The target was the ribonuclease P protein component from Heliobacteriaceae.

Target sequence: MLARHYRLRRNEDFQKVYKRGKSYGGQYVVLYRLQPRLPDIPSCRRFGFSVSSKVGKANVRNRVKRMLREICRRHGLRADDGSDIILIARSKIKGIPFRQVEQDVIKLFKRAKLGPGG

Starting minibinder: SQAEEDEREYRQLLIQAEGALNQMVEGVESGRPEDIRRIRENAEFLQEVIGMLAELNPAAARDFQAAATAFEAGDYAEARRRLDELRRKYRN

Every structure and every effect on binding described here was computed rather than measured.

The first candidate carried Met52Asn, in the binder's second helix, where methionine had rested against target Lys54. The predicted effect on target engagement was negligible, and the starting design was kept. Asparagine lay against the same lysine, which suggested that this contact did not need a long hydrophobic side chain.

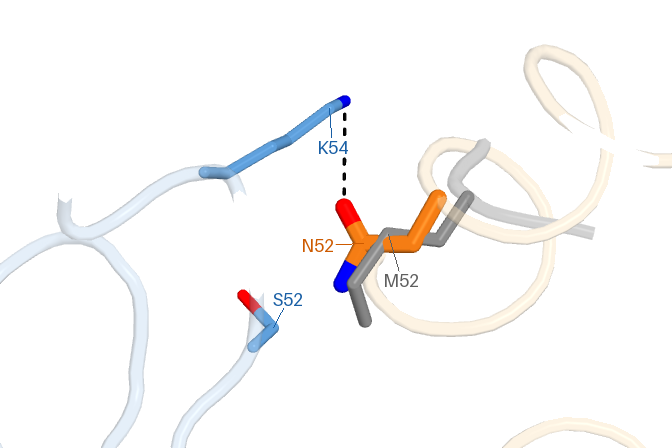
Met52Asn beside target Ser52 and Lys54, with the old side chain in gray, the new one in orange and the target's residues in blue. These views use one predicted model apiece and draw its polar contacts as dashes; a bond that most other predictions lack is treated as absent in the text.

The next candidate combined Glu9His, Gln16Asn and Asn42Thr. All three original residues had made hydrogen bonds to the target: Glu9 to Ser53, Gln16 to Tyr18 and Ser50, and Asn42 to Ser23. The computed verdict was greatly reduced binding, and the set was dropped. The binder could not be placed reliably on the target. Disturbing several polar contacts at once was a plausible cause, but the blame could not be divided.

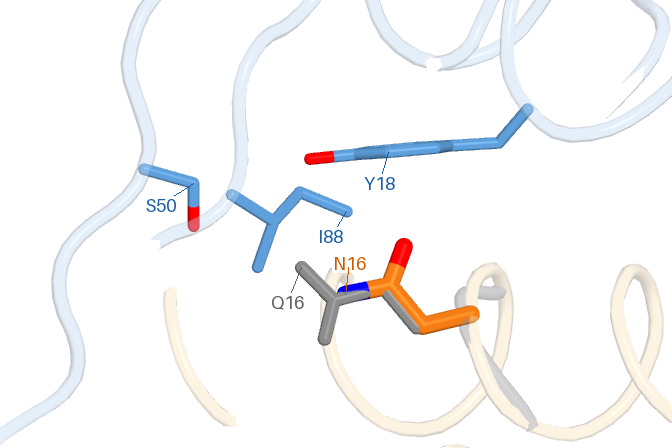
Gln16Asn laid onto the earlier design's pose, near target Tyr18, Ser50 and Ile88.

Ile15Leu altered a first-helix residue that sat against Gln15, Tyr18 and Lys19 on a target helix. After this replacement, the predicted affinity was much higher, and the candidate became the best design so far. Leucine touched target Gln15 and Tyr18 and found no new partner, so the contacts did not explain the gain. Its different branching may have fitted the surface better, or its greater preference for helices may have helped.

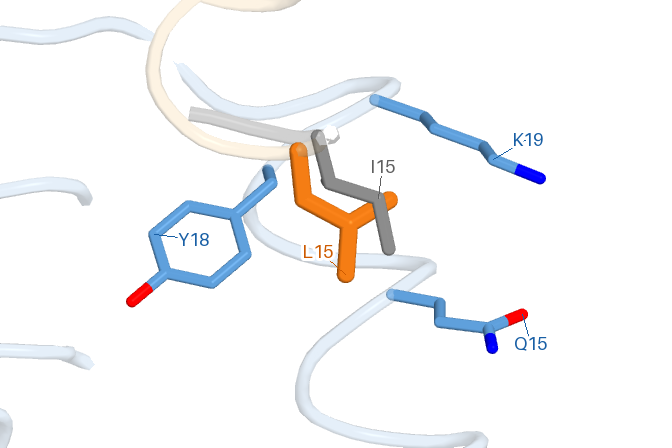
Ile15Leu with target Gln15, Tyr18 and Lys19.

Gly19Met, Asn22Tyr and Met52Trp were then added together to the Leu15 design. Binder Gly19 had grazed target Tyr18 and Tyr32, Asn22 had just reached target Lys19, and Met52 had leaned on target Lys54. Modelled engagement fell far below that of the best design so far. Met19 met target Tyr32, Trp52 covered target Ser52 and Lys54, and Tyr22 had no stable partner. Binder Gln16 lost its hydrogen bond to target Ser50, perhaps because the added bulk shifted the first helix.

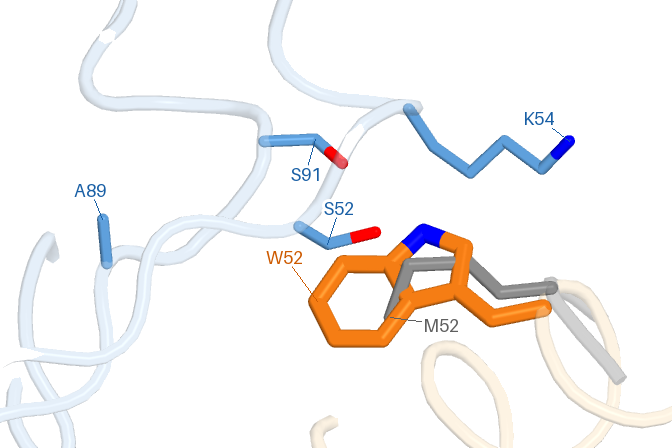
Met52Trp among target Ser52, Lys54, Ala89 and Ser91.

Glu41Lys reversed a charge in the second helix, where glutamate had formed a salt bridge with target Arg111 and a hydrogen bond to the backbone of target Gly25. The verdict was much weaker predicted binding. Lysine still touched Gly25 but made neither bond, and the salt bridge from binder Asp35 to target Lys22 also disappeared. A site offering an arginine and a backbone amide probably needed an acidic hydrogen-bond acceptor.

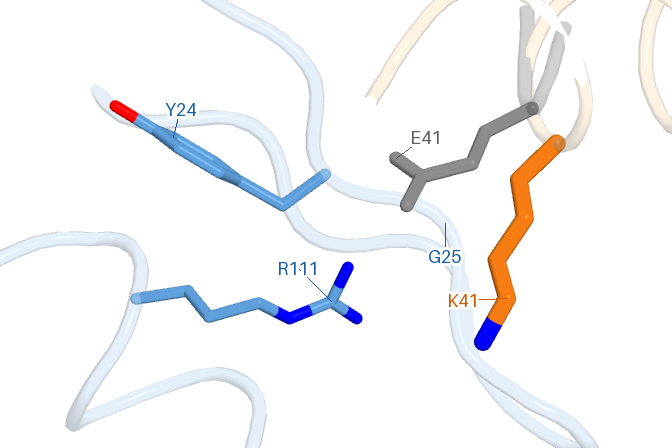
Glu41Lys near target Tyr24, Gly25 and Arg111.

Arg38Glu made the opposite reversal one turn away. The arginine had lain against target Tyr24 and bonded to the backbone of target Ser23, while sitting close to the positive charge of target Lys22. With glutamate there, the expected affinity was lower. Glu38 kept the Tyr24 contact and bonded to target Gly25 and Arg111, while binder Glu41 lost its bonds to both. The new acid apparently took over its neighbour's partners and left the arginine's backbone bond unreplaced.

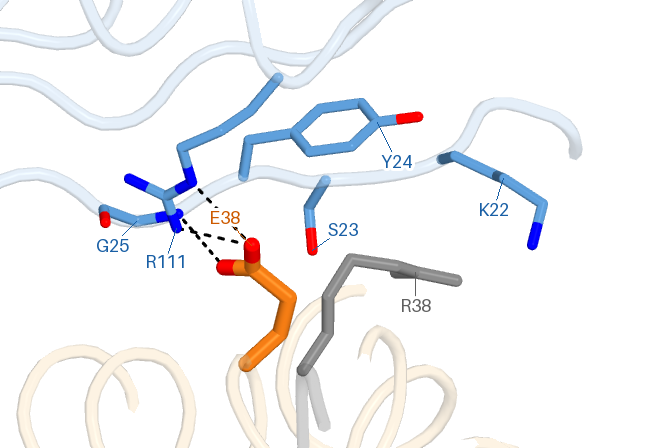
Arg38Glu alongside target Lys22, Ser23, Tyr24, Gly25 and Arg111.

Gln16Met replaced the first-helix glutamine that hydrogen-bonded to target Tyr18 and Ser50 while nestling against Tyr18 and Ile88. Predicted engagement was sharply reduced relative to the best design so far. Methionine preserved the packing but neither hydrogen bond, suggesting that similar size could not make up for the missing amide.

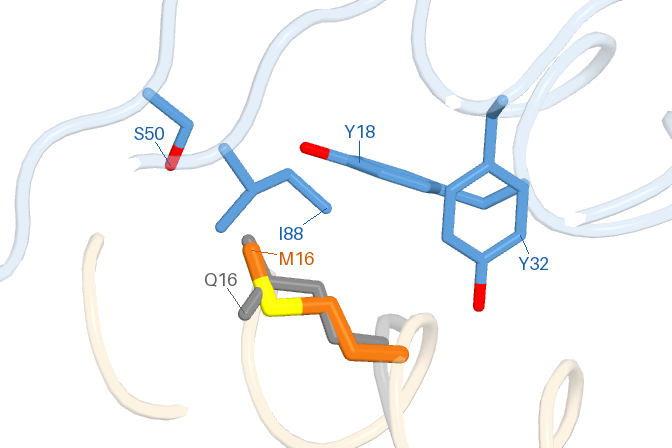
Gln16Met with target Tyr18, Tyr32, Ser50 and Ile88.

Gln16Leu put a branched hydrophobic residue into the same site among target Tyr18, Ser50 and Ile88. The modelled verdict was a large loss of binding. Leucine also packed without the side-chain hydrogen bonds, and the backbone of binder Ala20 lost its bond to target Tyr32. Covering the target's hydroxyl groups without offering them a partner was probably costly.

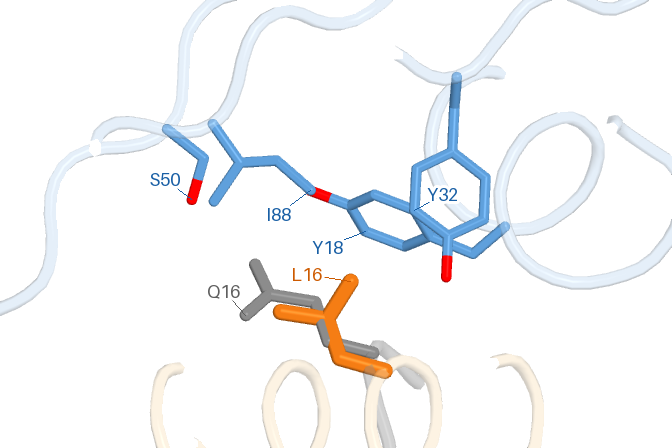
Gln16Leu amid target Tyr18, Tyr32, Ser50 and Ile88.

Arg91Pro changed a loop residue near the binder's C terminus, where arginine had sat close to the similarly charged target Lys19. Afterwards the predicted affinity was about the same, and the candidate was not kept. The backbone at Pro91 made a hydrogen bond to Lys19. Neither this bond nor the removal of the charge seemed to count for much, possibly because a chain end tends to be mobile and exposed.

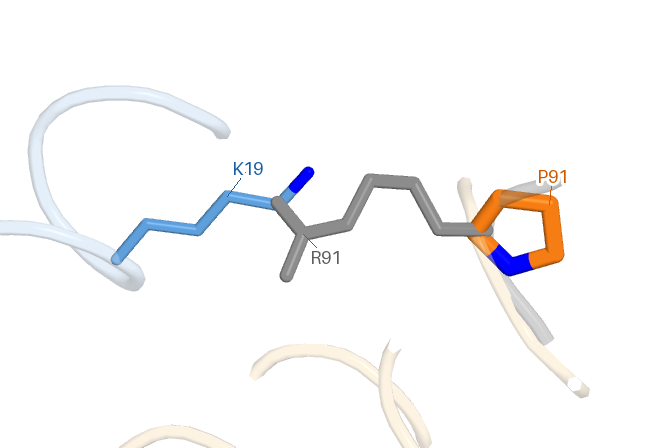
Arg91Pro next to target Lys19.

Another candidate joined Arg32Ala, Arg38Ser and Glu55Phe. Both arginines had been near target Lys22, Arg38 had also held target Ser23 and Tyr24, and Glu55 had formed a salt bridge with target Lys54. Computed engagement was far poorer than in the best design so far. Ala32 and Phe55 made no lasting contact, while Ser38 bonded to target Arg111 and binder Glu41 lost its bonds to target Gly25 and Arg111. The lost interactions likely outweighed any relief from charge repulsion, although no single replacement could be blamed.

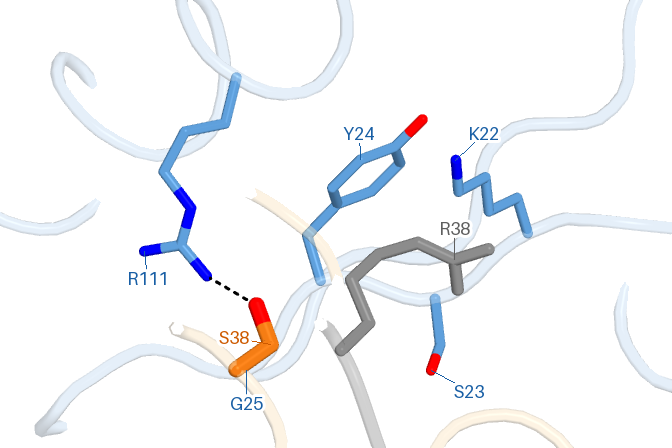
Arg38Ser beside target Lys22, Ser23, Tyr24, Gly25 and Arg111.

Gln12Thr, Glu34Asp and Arg91Pro came as a group. In the best design so far, Gln12 hydrogen-bonded to target Tyr18, Glu34 brushed target Lys22, and Arg91 lay near target Lys19. The verdict was improved predicted binding, and all three were carried forward with Leu15. Thr12 only skimmed target Tyr18 and Ser50, Asp34 had no persistent contact, and Pro91 scarcely reached Lys19, so the contacts left the gain unexplained. Arg91Pro had been neutral alone, which pointed to the other replacements or to the combination.

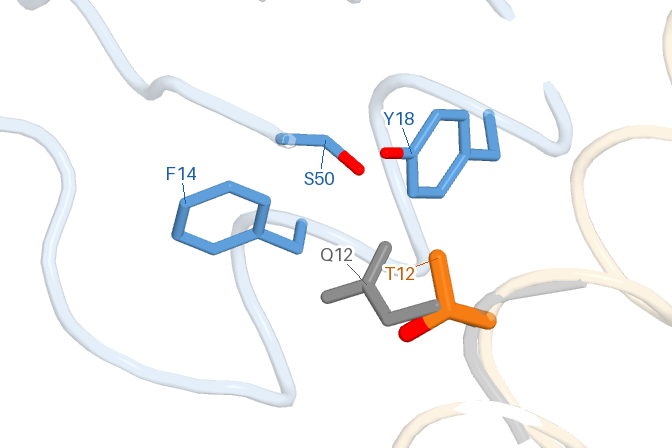
Gln12Thr near target Phe14, Tyr18 and Ser50.

Gln23Asn shortened a first-helix side chain that had bonded to the backbone of target Gly21 and touched target Lys22. After this replacement, the modelled affinity was higher, giving a new best design so far. Asparagine bonded to the backbones of both target Gly21 and Ser23 and lay against Lys22 and Ser23. Elsewhere, binder Glu18 and Arg87 engaged target Lys19, and the backbone of binder Gln16 bonded to target Tyr32. The shorter amide may have let the binder settle closer to the target strand.

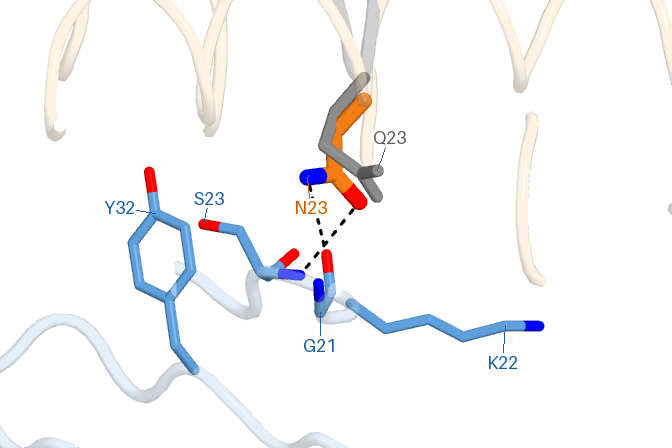
Gln23Asn with target Gly21, Lys22, Ser23 and Tyr32.

The following candidate added Gln16Tyr, Asn42Gln and Met52Leu. Gln16 had bridged target Tyr18 and Ser50, Asn42 had bonded to target Ser23, and Met52 had touched target Lys54. Predicted engagement dropped steeply against the best design so far. Gln42 and Leu52 retained their predecessors' contacts, whereas Tyr16 kept a bond to Ser50 but lost those to target Tyr18 and Tyr32. That made the bulky ring the likeliest cause, though it was not tested alone.

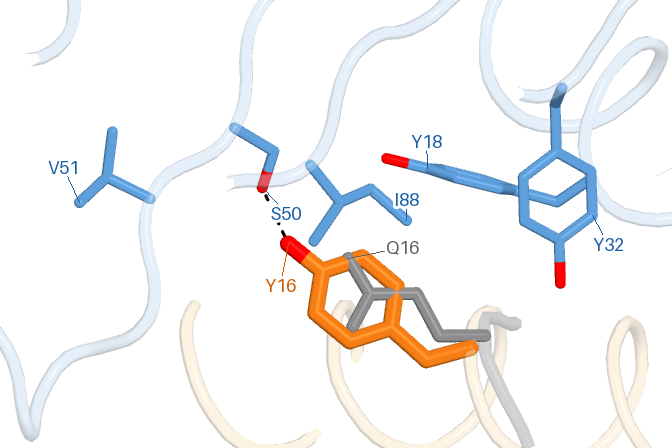
Gln16Tyr among target Tyr18, Tyr32, Ser50, Val51 and Ile88.

Phe45Ala removed a second-helix ring that had covered Val30 and Ile88 on the target's strands. The computed verdict was essentially unchanged binding, and phenylalanine stayed. Alanine hardly reached Val30, and hydrogen bonds from binder Gln16 to target Tyr32 and from binder Glu48 to the backbone of target Ser91 were lost. The contacts did not account for this tolerance, but the hydrophobic patch seemed to contribute less than its appearance suggested.

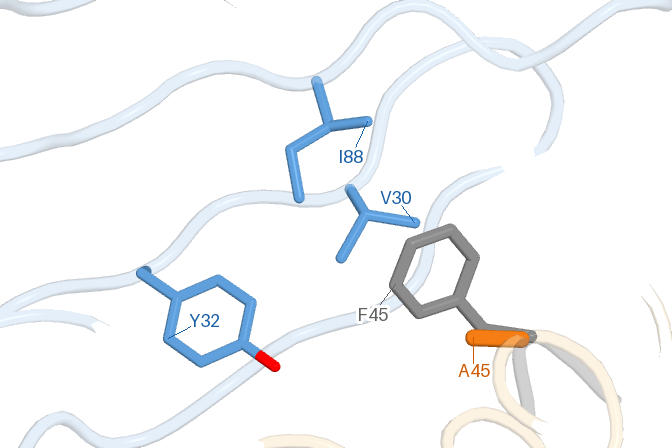
Phe45Ala facing target Val30, Tyr32 and Ile88.

Asn23Leu exchanged the amide bonded to the backbones of target Gly21 and Ser23 for a nonpolar group of similar size. The expected affinity was then much lower. Leucine made only glancing contact with target Gly21 and Tyr32, and binder Glu9, Leu15 and Gln16 all gave up contacts further along the helix. The asparagine's hydrogen bonds had probably helped to seat that whole stretch.

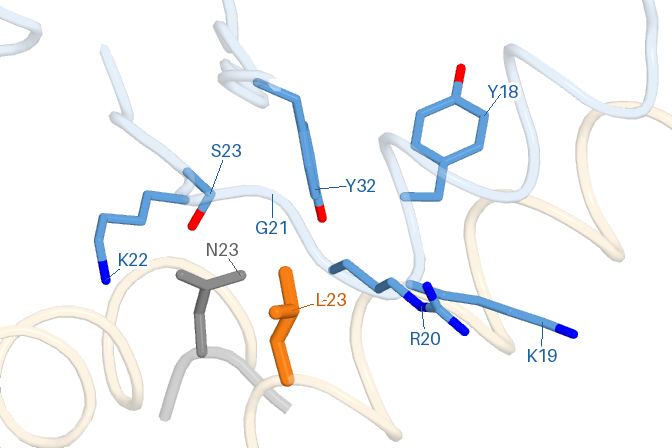
Asn23Leu beside target Tyr18 through Ser23, and Tyr32.

Gln16Asn, this time on its own, shortened the side chain that reached target Tyr18, Ser50 and Ile88. Modelled engagement was greatly reduced relative to the best design so far. Only the bond from the residue's backbone to target Tyr32 survived, and binder Glu18 lost its salt bridge to target Lys19. An amide was apparently of little use here without the reach of glutamine.

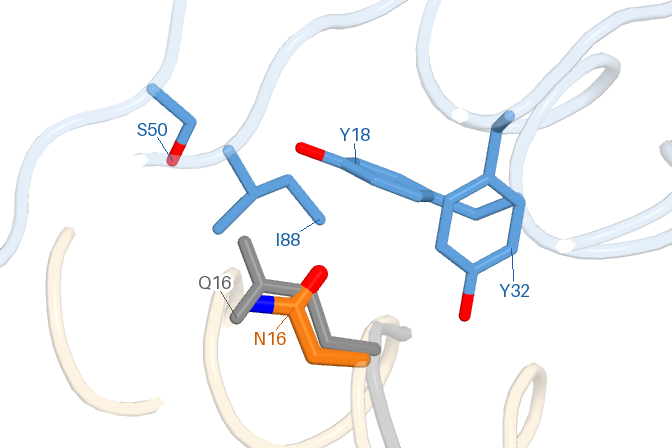
Gln16Asn with target Tyr18, Tyr32, Ser50 and Ile88.

Gln16Arg placed a longer, charged side chain where glutamine had linked target Tyr18 and Ser50. The verdict was far weaker predicted binding. Arginine preserved the packing and the Ser50 bond but not the hydrogen bond to Tyr18, and binder Glu9 lost contacts with target Ser52 and the Ser53 backbone. Its extra length, or its inability to accept a hydrogen bond through its side chain, may have been responsible.

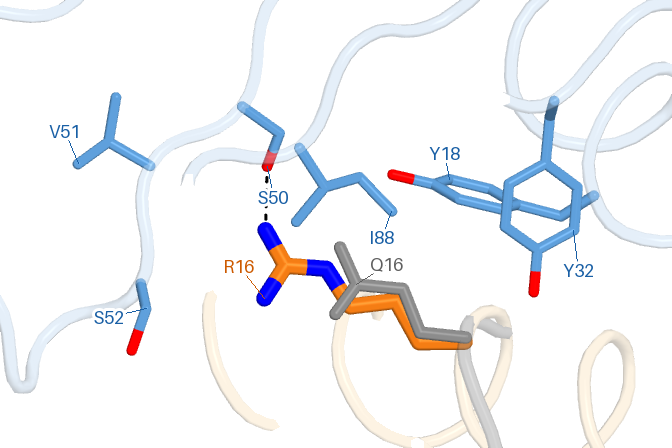
Gln16Arg amid target Tyr18, Tyr32, Ser50, Val51, Ser52 and Ile88.

Arg38Trp substituted a large aromatic group for the arginine that lay along target Lys22 and Tyr24 and bonded to the Ser23 backbone. After the replacement, the computed affinity was much lower. Tryptophan pressed against target Tyr24 and Arg111 without that backbone bond, and binder Glu41 lost its bond to target Gly25. As with glutamate and serine here, the cost seemed to come from both abandoning Ser23 and disturbing Glu41.

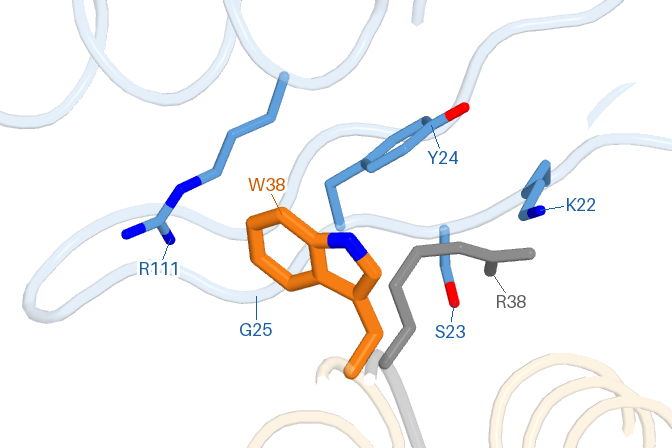
Arg38Trp near target Lys22, Ser23, Tyr24, Gly25 and Arg111.

Leu56Ile changed a second-helix residue that had no consistent contact with the target. Predicted engagement was comparable to that of the best design so far, and leucine was retained. Isoleucine also stayed clear of the target, which probably explained the lack of effect.

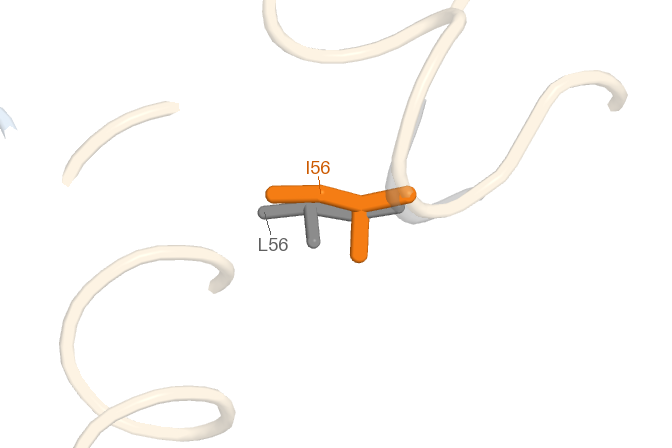
Leu56Ile, with no target residue close enough to be drawn.

The best design overall carried Gln12Thr, Ile15Leu, Gln23Asn, Glu34Asp and Arg91Pro. Its interface was modelled with confidence, and its predicted binding was far better than that of the start.

Final sequence: SQAEEDEREYRTLLLQAEGALNNMVEGVESGRPDDIRRIRENAEFLQEVIGMLAELNPAAARDFQAAATAFEAGDYAEARRRLDELRRKYPN

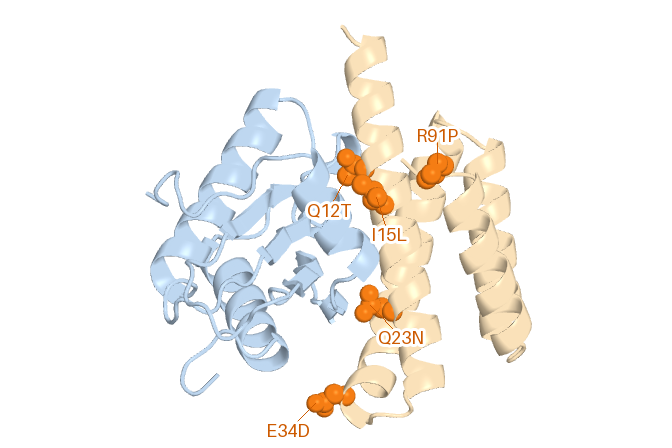
The whole final complex, with the target in pale blue, the binder in pale orange and the side chains that differ from the start as orange spheres.

Taken together, the predictions favored a binder with polar side chains of closely matched length. On the first helix, position 16 needed glutamine to bond to both target Tyr18 and Ser50, and every candidate with a shorter, nonpolar, aromatic or basic residue there fared much worse. Position 23 did best with asparagine against the backbone of target Gly21 and Ser23. At position 15, a hydrophobic contact with the target helix, leucine was strongly preferred to isoleucine.

On the second helix, the predictions favored Arg38 along target Ser23 and Tyr24, despite the nearby lysine, and Glu41 paired with target Gly25 and Arg111. Binder Glu9, Asp35, Asn42, Glu48 and Glu55 supplied further polar contacts, though none was varied alone, and Thr12, Asp34 and Pro91 were supported only as a set. Positions 45, 52, 56 and 91 each tolerated the single replacement tried. The changes to avoid were trading hydrogen-bonding groups for hydrophobic ones, adding several bulky residues at once, and reversing the charge at binder position 38 or 41.